Designing a minibinder for a Sphingobacteriaceae STAS domain protein

A phenylalanine in a loop near the end of the target's chain offers a broad aromatic face to a binder. The target is a STAS domain-containing protein from Sphingobacteriaceae, and the site also takes in a largely nonpolar helical surface and a strand.

Target sequence: MEAARITQAQLEEVFSTSAGAVYQSDAERCLYIDFAGKHTKLNFLCLVRLKTAVEKVDIEKMLLDAAAPDLEIISICACEHCFVLDATGILALRELLQGAFVMFKLNHLIKDCLYRLPGSFCI

Starting binder, 67 residues: NSRSENTRRQLDRLLRIVEELKRRGGEEAREFAEELIDPILELIEFIYDDDDEELADIERRAEELRQ

Modelled complex:
């Protein structure tokens, strides 16, 4: 039962779309994002930075300004994580990350509930 | 489609937790249930698909629980 087996068997899907997925590994205390043909390992802070960077992209300019570049470069955590995306890719990544963060919020609320209330919610 | 299948299972599980909190009663459990409802509805909106009747039923259950 080696580390590679643990990584694959212990990944919990946080959220997925047709364009990708976000996973959490409790064993490694890290996150993974599958998107744009990449399987990227990152911590939660880097995922927050990725979401922020993607949300700041001016999609209207990409779509409406013929002189604007067709591709955006998203680079975070000292260029350790880099995505090169067109407008459709930016929108798809936004959708994936927005859903993942709603799931993180829900999971946090449930943990708070379990910690403060008597009883079990294992249904 | 498969992109939403795992998320639909998670939504059903989340709604069951909210239902259990409301069934148990008490002020704190009710408050937690109410805090969960809006993020659940937000998640449903992210994966909404007109062709998914199960998701529509999940949304209706969530709205009823908000009352």
């Amino acid at each position: 039962m080696e580390a590679a087996r643990i990584t694959q068997a212990q990944l919990e899907e946080v959220f997925s779309t047709s364009a990708g997925a976000v996973y959490q590994s409790d064993a490694e205390r890290c996150l993974y994002i599958d998107f744009a043909g990449k399987h990227t390992k990152l911590n939660f802070l880097c995922l927050v930075r990725l979401k922020t960077a993607v949300e700041k992209v001016d999609i209207e300019k990409m779509l409406l300004d013929a002189a604007a570049p067709d591709l955006e470069i998203i680079s975070i955590c000292a260029c350790e994580h880099c995505f090169v995306l067109d407008a459709t890719g930016i929108l798809a990544l936004r959708e994936l990350l927005q859903g993942a963060f709603v799931m993180f919020k829900l999971n946090h609320l449930i943990k708070d509930c379990l910690y403060r209330l008597p009883g079990s919610f294992c249904i | 489609n498969s992109r939403s299948e795992n998320t639909r299972r998670q939504l059903d599980r989340l709604l069951r937790i909210v239902e259990e909190l409301k069934r148990r009663g008490g002020e704190e459990a009710r408050e937690f249930a109410e805090e969960l409802i809006d993020p659940i509805l937000e998640l449903i909106e992210f994966i909404y698909d007109d062709d998914d009747e199960e998701l529509a039923d999940i949304e209706r259950r969530a709205e009823e629980l908000r009352q």

The binder meets the site mainly through two helices. Helix 1 reaches that phenylalanine, target Phe121, while helix 2 runs from target Leu117 to target Phe15 on the strand. All structures and outcomes here are computed, and none has been checked by experiment. Each round changes the binder and is compared with the current lead, the best design so far.

1. What does L43Q, in helix 2, do to the starting design? Result: Predicted binding is weaker. Binder Leu43 rests against target Phe15 and Met103. Glutamine keeps both and adds target Val102, but its polar amide probably suits this oily patch poorly. Distant contacts with target Leu117 and Pro118 also disappear. The starting design remains the current lead.

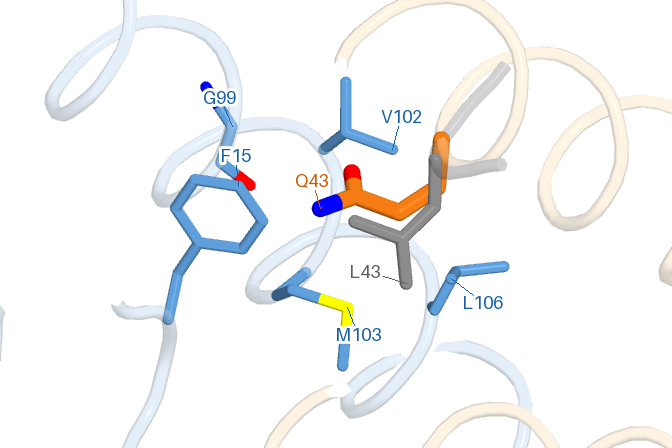
L43Q is shown with the old side chain in gray, the new one in orange, and target residues including Phe15, Val102 and Met103 in blue. Dashes in these pictures mark polar contacts in a single prediction; the description keeps to bonds found in a majority of the models.

2. How do L21F in helix 1 and F32K in helix 2 fare together? Result: The pair ranks worse and is dropped. Binder Leu21 and Phe32 both touch target Cys113, with Leu21 also meeting target Phe121 and Phe32 covering target Asp112, Arg116 and Leu117. The variant cannot be placed reliably, so crowding at 21 and the lost ring at 32 are only possible causes.

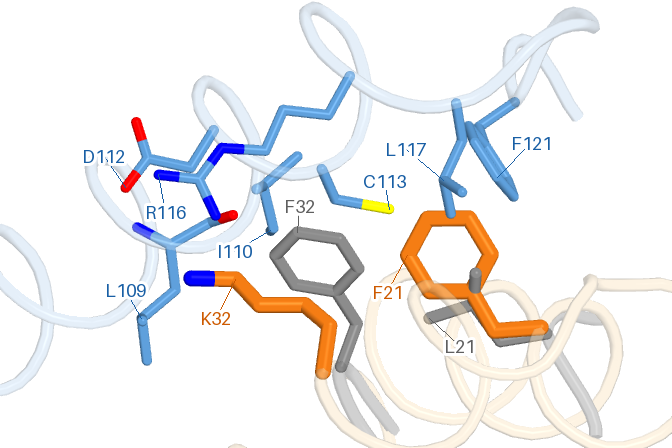
F32K and L21F are overlaid on the earlier design's pose, near target Cys113, Arg116 and Phe121.

3. What follows from E20M in helix 1 with L36F and L43W in helix 2? Result: Predicted affinity is far lower, and none is kept. In the current lead, these positions touch target Phe121, Leu109 and the Phe15 and Met103 patch, respectively. Two large rings may not fit where leucines did, though the new arrangement is uncertain.

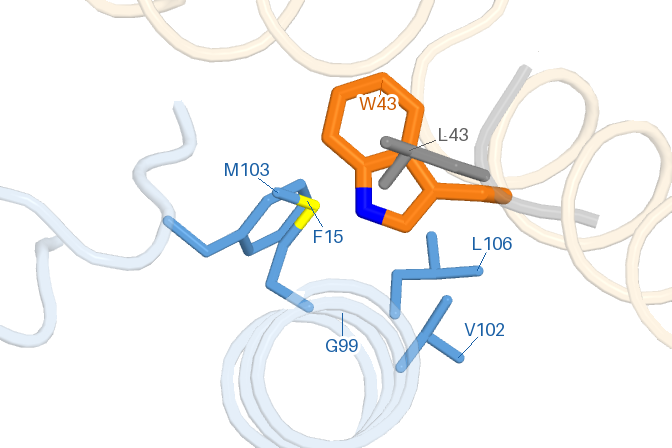
L43W appears beside target Phe15, Val102 and Met103.

4. How does the binder respond to R24K in helix 1 and F32M in helix 2? Result: It underperforms in silico, so the current lead stands. Lysine keeps arginine's contact with target Phe121 but loses its hydrogen bond to the backbone of target Pro118. Methionine retains target Cys113, Arg116 and Leu117 while giving up Asp112. Either loss could contribute.

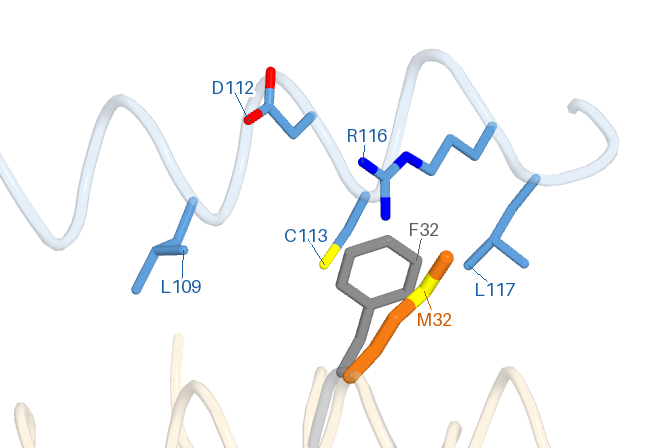
F32M is drawn with target Asp112, Cys113, Arg116 and Leu117.

5. What happens with Q10M and L21I, both in helix 1? Result: The design ranks far worse and is set aside. Binder Gln10 only grazes target Glu13 and Met103, whereas binder Leu21 sits against target Cys113 and Phe121. Isoleucine branches closer to the backbone and may fit badly there, but no dependable structure emerges and the two effects cannot be separated.

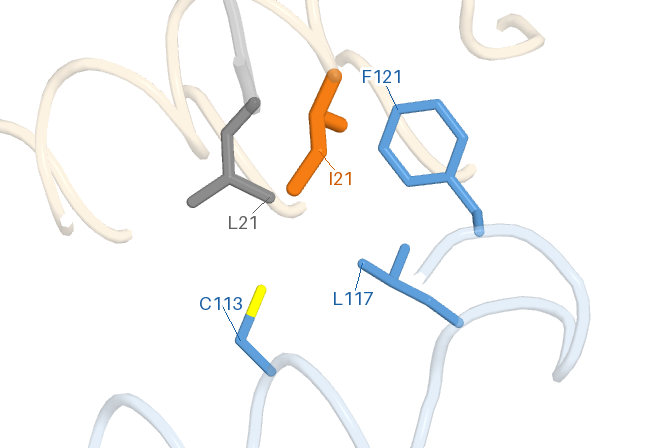
L21I is shown near target Cys113, Leu117 and Phe121.

6. What is the effect of R24H in helix 1 plus L43R in helix 2? Result: The pair is predicted to weaken binding greatly and is discarded. The variant's placement is unresolved. Histidine may be too short for arginine's hydrogen bond to target Pro118, and a charge beside target Phe15 and Met103 is probably costly to bury.

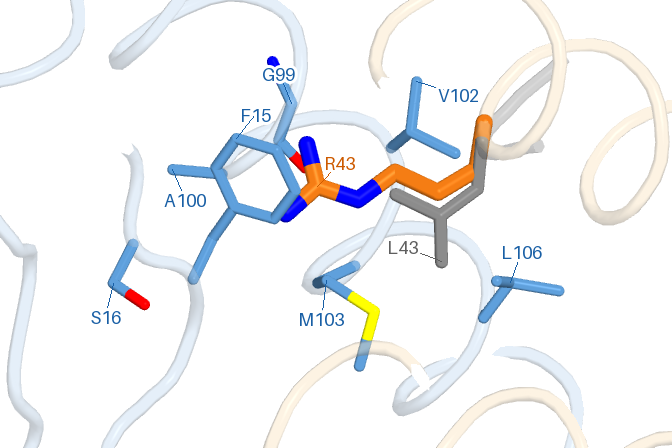
L43R is overlaid on the earlier design's pose, by target Phe15, Val102 and Met103.

7. How does the charge reversal E28R, in helix 2, fare? Result: Predicted affinity is lower, so binder Glu28 stays. Glutamate leans on target Leu117, while arginine finds no lasting partner. Contacts shift elsewhere, with some gained but the hydrogen bond from binder Arg24 to target Pro118 lost. Repulsion from nearby target Arg116 is a plausible cause.

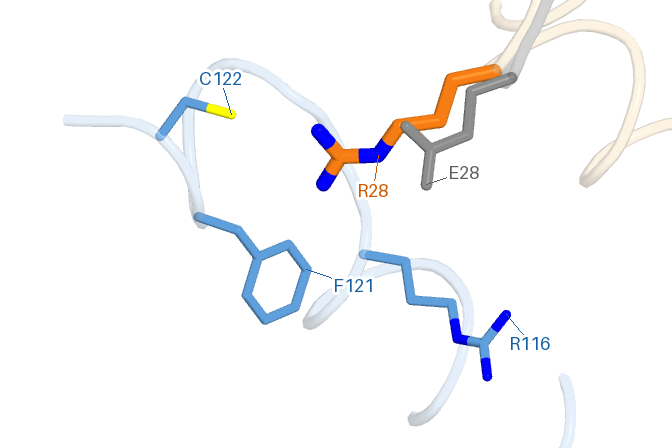
E28R is shown with the old binder overlaid on the new pose, near target Arg116, Phe121 and Cys122.

8. What comes of R3F in the opening loop, Q10V in helix 1 and E42D in helix 2? Result: The trio ranks worse and is not kept. Binder position 3 moves from target Thr17 and Ser18 to Phe15, and valine settles against target Met103. The shorter aspartate loses glutamate's contact with target Val102, and contacts with target Leu117 and Pro118 also go. These losses may outweigh the new nonpolar contacts.

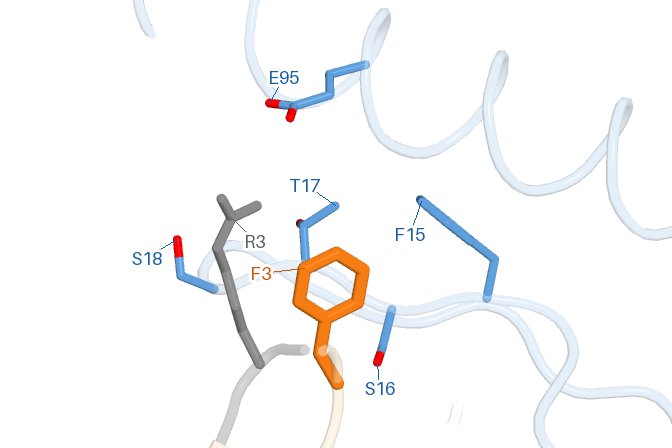
R3F appears with target Phe15, Thr17 and Ser18.

9. What does L14V do in helix 1? Result: It is predicted to weaken binding and is dropped. Binder Leu14 lies against target Ile110. Valine is shorter and less favorable in a helix, so it may leave a gap, although the modelled complex is too uncertain to show one.

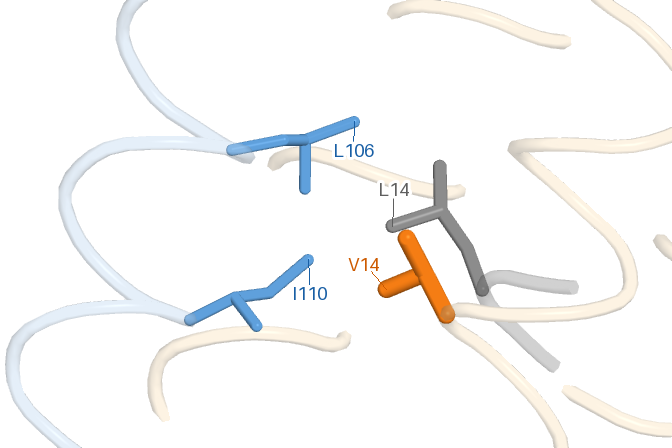
L14V is drawn beside target Leu106 and Ile110.

10. How does R3F in the loop fare alongside F32T and I47T in helix 2? Result: Predicted binding is weaker, and the current lead is unchanged. Small, polar threonines replace the ring over target Cys113 and the isoleucine against target Phe15. This probably removes nonpolar cover at both ends of the site, but the new contacts cannot be established.

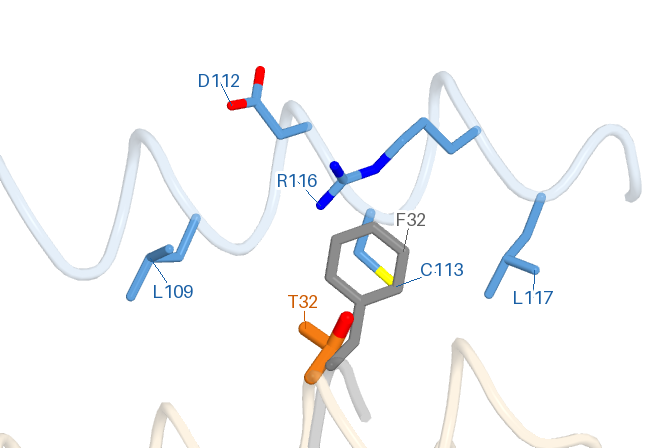
F32T is shown with target Asp112, Cys113, Arg116 and Leu117.

11. What about L21R and R24Q in helix 1 with P39L in helix 2? Result: The combination underperforms by a wide margin in silico and is discarded. It has no trustworthy placement. Arginine may bring charge between target Cys113 and Phe121, glutamine may miss the backbone of target Pro118, and leucine may crowd target Lys105 and Leu106, where proline sits.

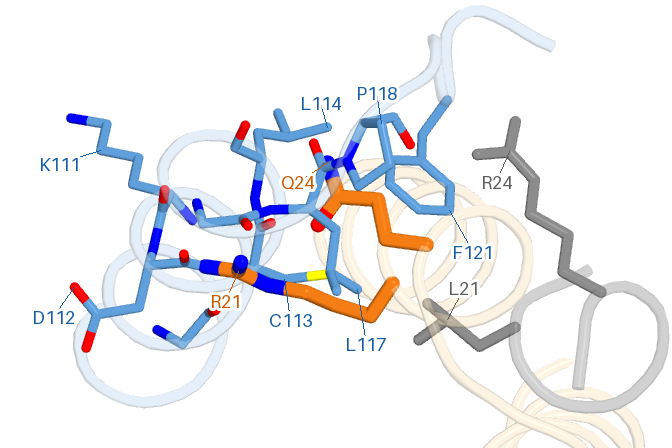
L21R and R24Q are overlaid on the earlier design's pose, near target Cys113, Pro118 and Phe121.

12. What do L43R and I47M, a turn apart in helix 2, do together? Result: Predicted binding is far weaker, and neither is kept. Both original side chains touch target Phe15, and where their replacements sit is unclear. As in round 6, arginine on a nonpolar patch is a likely cause, though neither round isolates it.

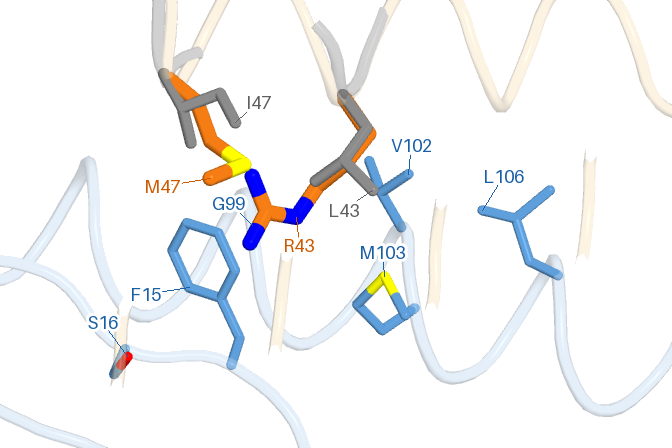
L43R and I47M appear beside target Phe15, Val102 and Met103.

13. How does F32L, in helix 2, fare alone? Result: It ranks worse, so phenylalanine stays. The ring spans target Asp112, Cys113, Arg116 and Leu117, but leucine reaches only Cys113. Binder Leu21 also loses that cysteine, while binder Ile17 gains target Ile123. Being nonpolar seems insufficient at position 32, where the breadth of a ring probably matters.

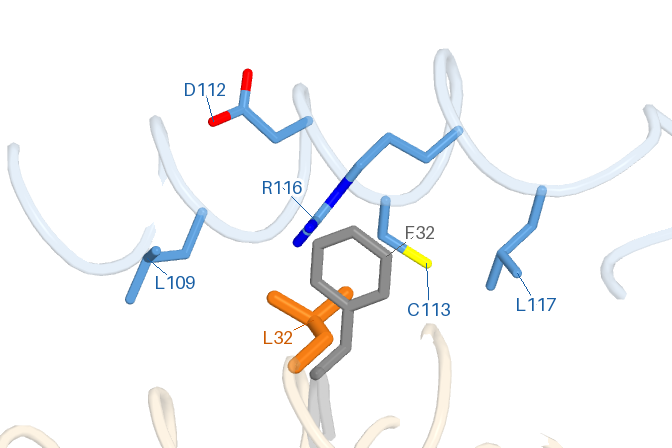
F32L is drawn with target Asp112, Cys113, Arg116 and Leu117.

14. What does R3H do in the opening loop? Result: Predicted binding is stronger, and this design becomes the current lead. Arginine lies against target Thr17 and Ser18, whereas histidine merely brushes target Ser16. Binder Ile17 gains target Ile123, but that also happens in rounds 1 and 13, so the contacts do not explain the gain.

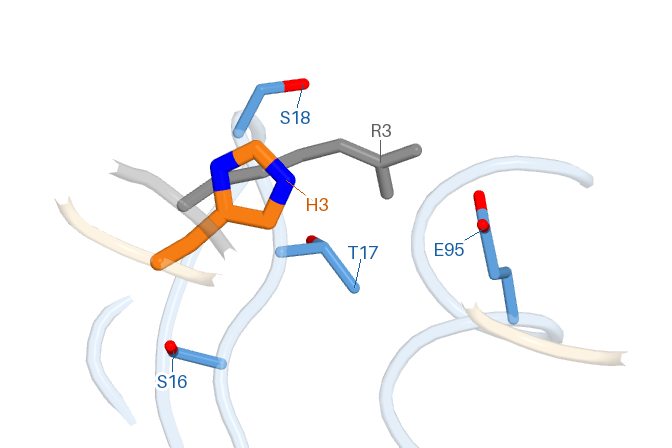
R3H is shown near target Ser16, Thr17 and Ser18.

15. What follows from L14F and E20Q in helix 1 with P39A in helix 2? Result: The design outperforms the current lead in silico, and all three changes carry forward. Binder Phe14 keeps target Ile110 and extends to Met103 and Leu106, plausibly covering that nonpolar surface more fully. Binder Gln20 keeps target Phe121 and adds Cys122, including a hydrogen bond to its backbone. Alanine retains target Leu106 but not Lys105, and may steady the helix by replacing proline. Elsewhere, binder Arg24 gains a hydrogen bond to the backbone of target Leu117, while binder Ile17 loses target Phe121 and Ile123. No single change can take the credit.

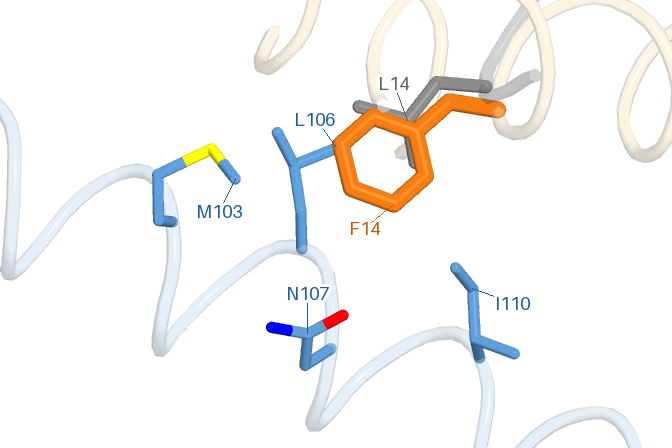
L14F appears with target Met103, Leu106 and Ile110.

16. How do F32Y and F46L, both in helix 2, fare? Result: Predicted affinity is higher, and both are kept. Tyrosine preserves the ring's contacts and adds hydrogen bonds to target Asp112 and Arg116. Leucine keeps target Gln98 but loses Val102, and the hydrogen bond from binder Arg24 to target Leu117 goes. The tyrosine hydroxyl is a reasonable explanation, although neither change is tested alone.

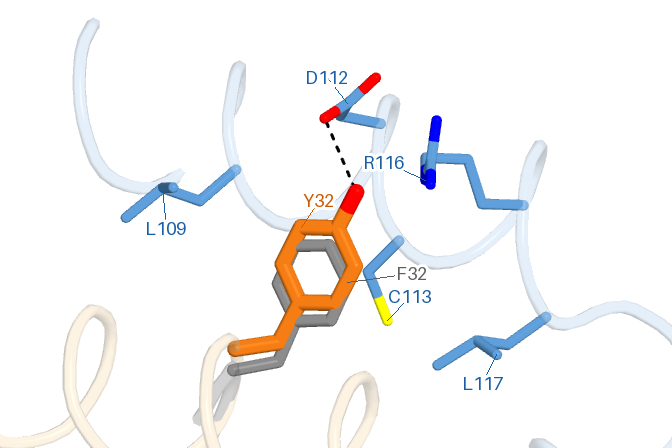
F32Y is drawn beside target Asp112, Cys113, Arg116 and Leu117.

The best design overall carries R3H, L14F, E20Q, F32Y, P39A and F46L. It ranks far better than the start, and its interface is predicted with confidence.

Final binder: NSHSENTRRQLDRFLRIVEQLKRRGGEEAREYAEELIDAILELIELIYDDDDEELADIERRAEELRQ

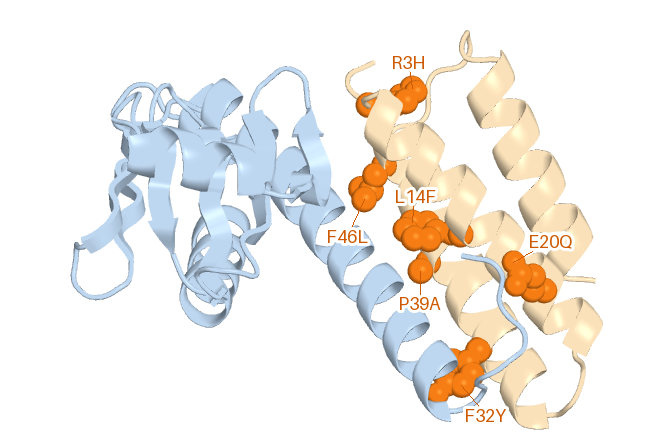
The whole final complex is shown with the target in pale blue, the binder in pale orange and the side chains that differ from the start as orange spheres.

Against this target, the predictions favor a nonpolar center with polar partners along its edge. The center uses binder Phe14 over target Met103, Leu106 and Ile110, binder Leu21 against target Cys113 and Phe121, binder Leu36 on target Leu109, and binder Leu43 and Ile47 on target Phe15. At binder position 32 they favor an aromatic ring, with tyrosine also able to hydrogen bond to target Asp112 and Arg116.

Along the edge of the final model, binder Glu28 and Glu42 form salt bridges with target Arg116 and Lys105, respectively, while binder Gln20 and Arg24 hydrogen bond to the target loop at Cys122 and Ser120.

Single changes argue against a polar side chain at binder position 43, a shorter one at 14, a positive charge at 28 and loss of the ring at 32. Combined changes suggest, less firmly, avoiding charge or great bulk at 43 and leaving the leucine at 21 in place.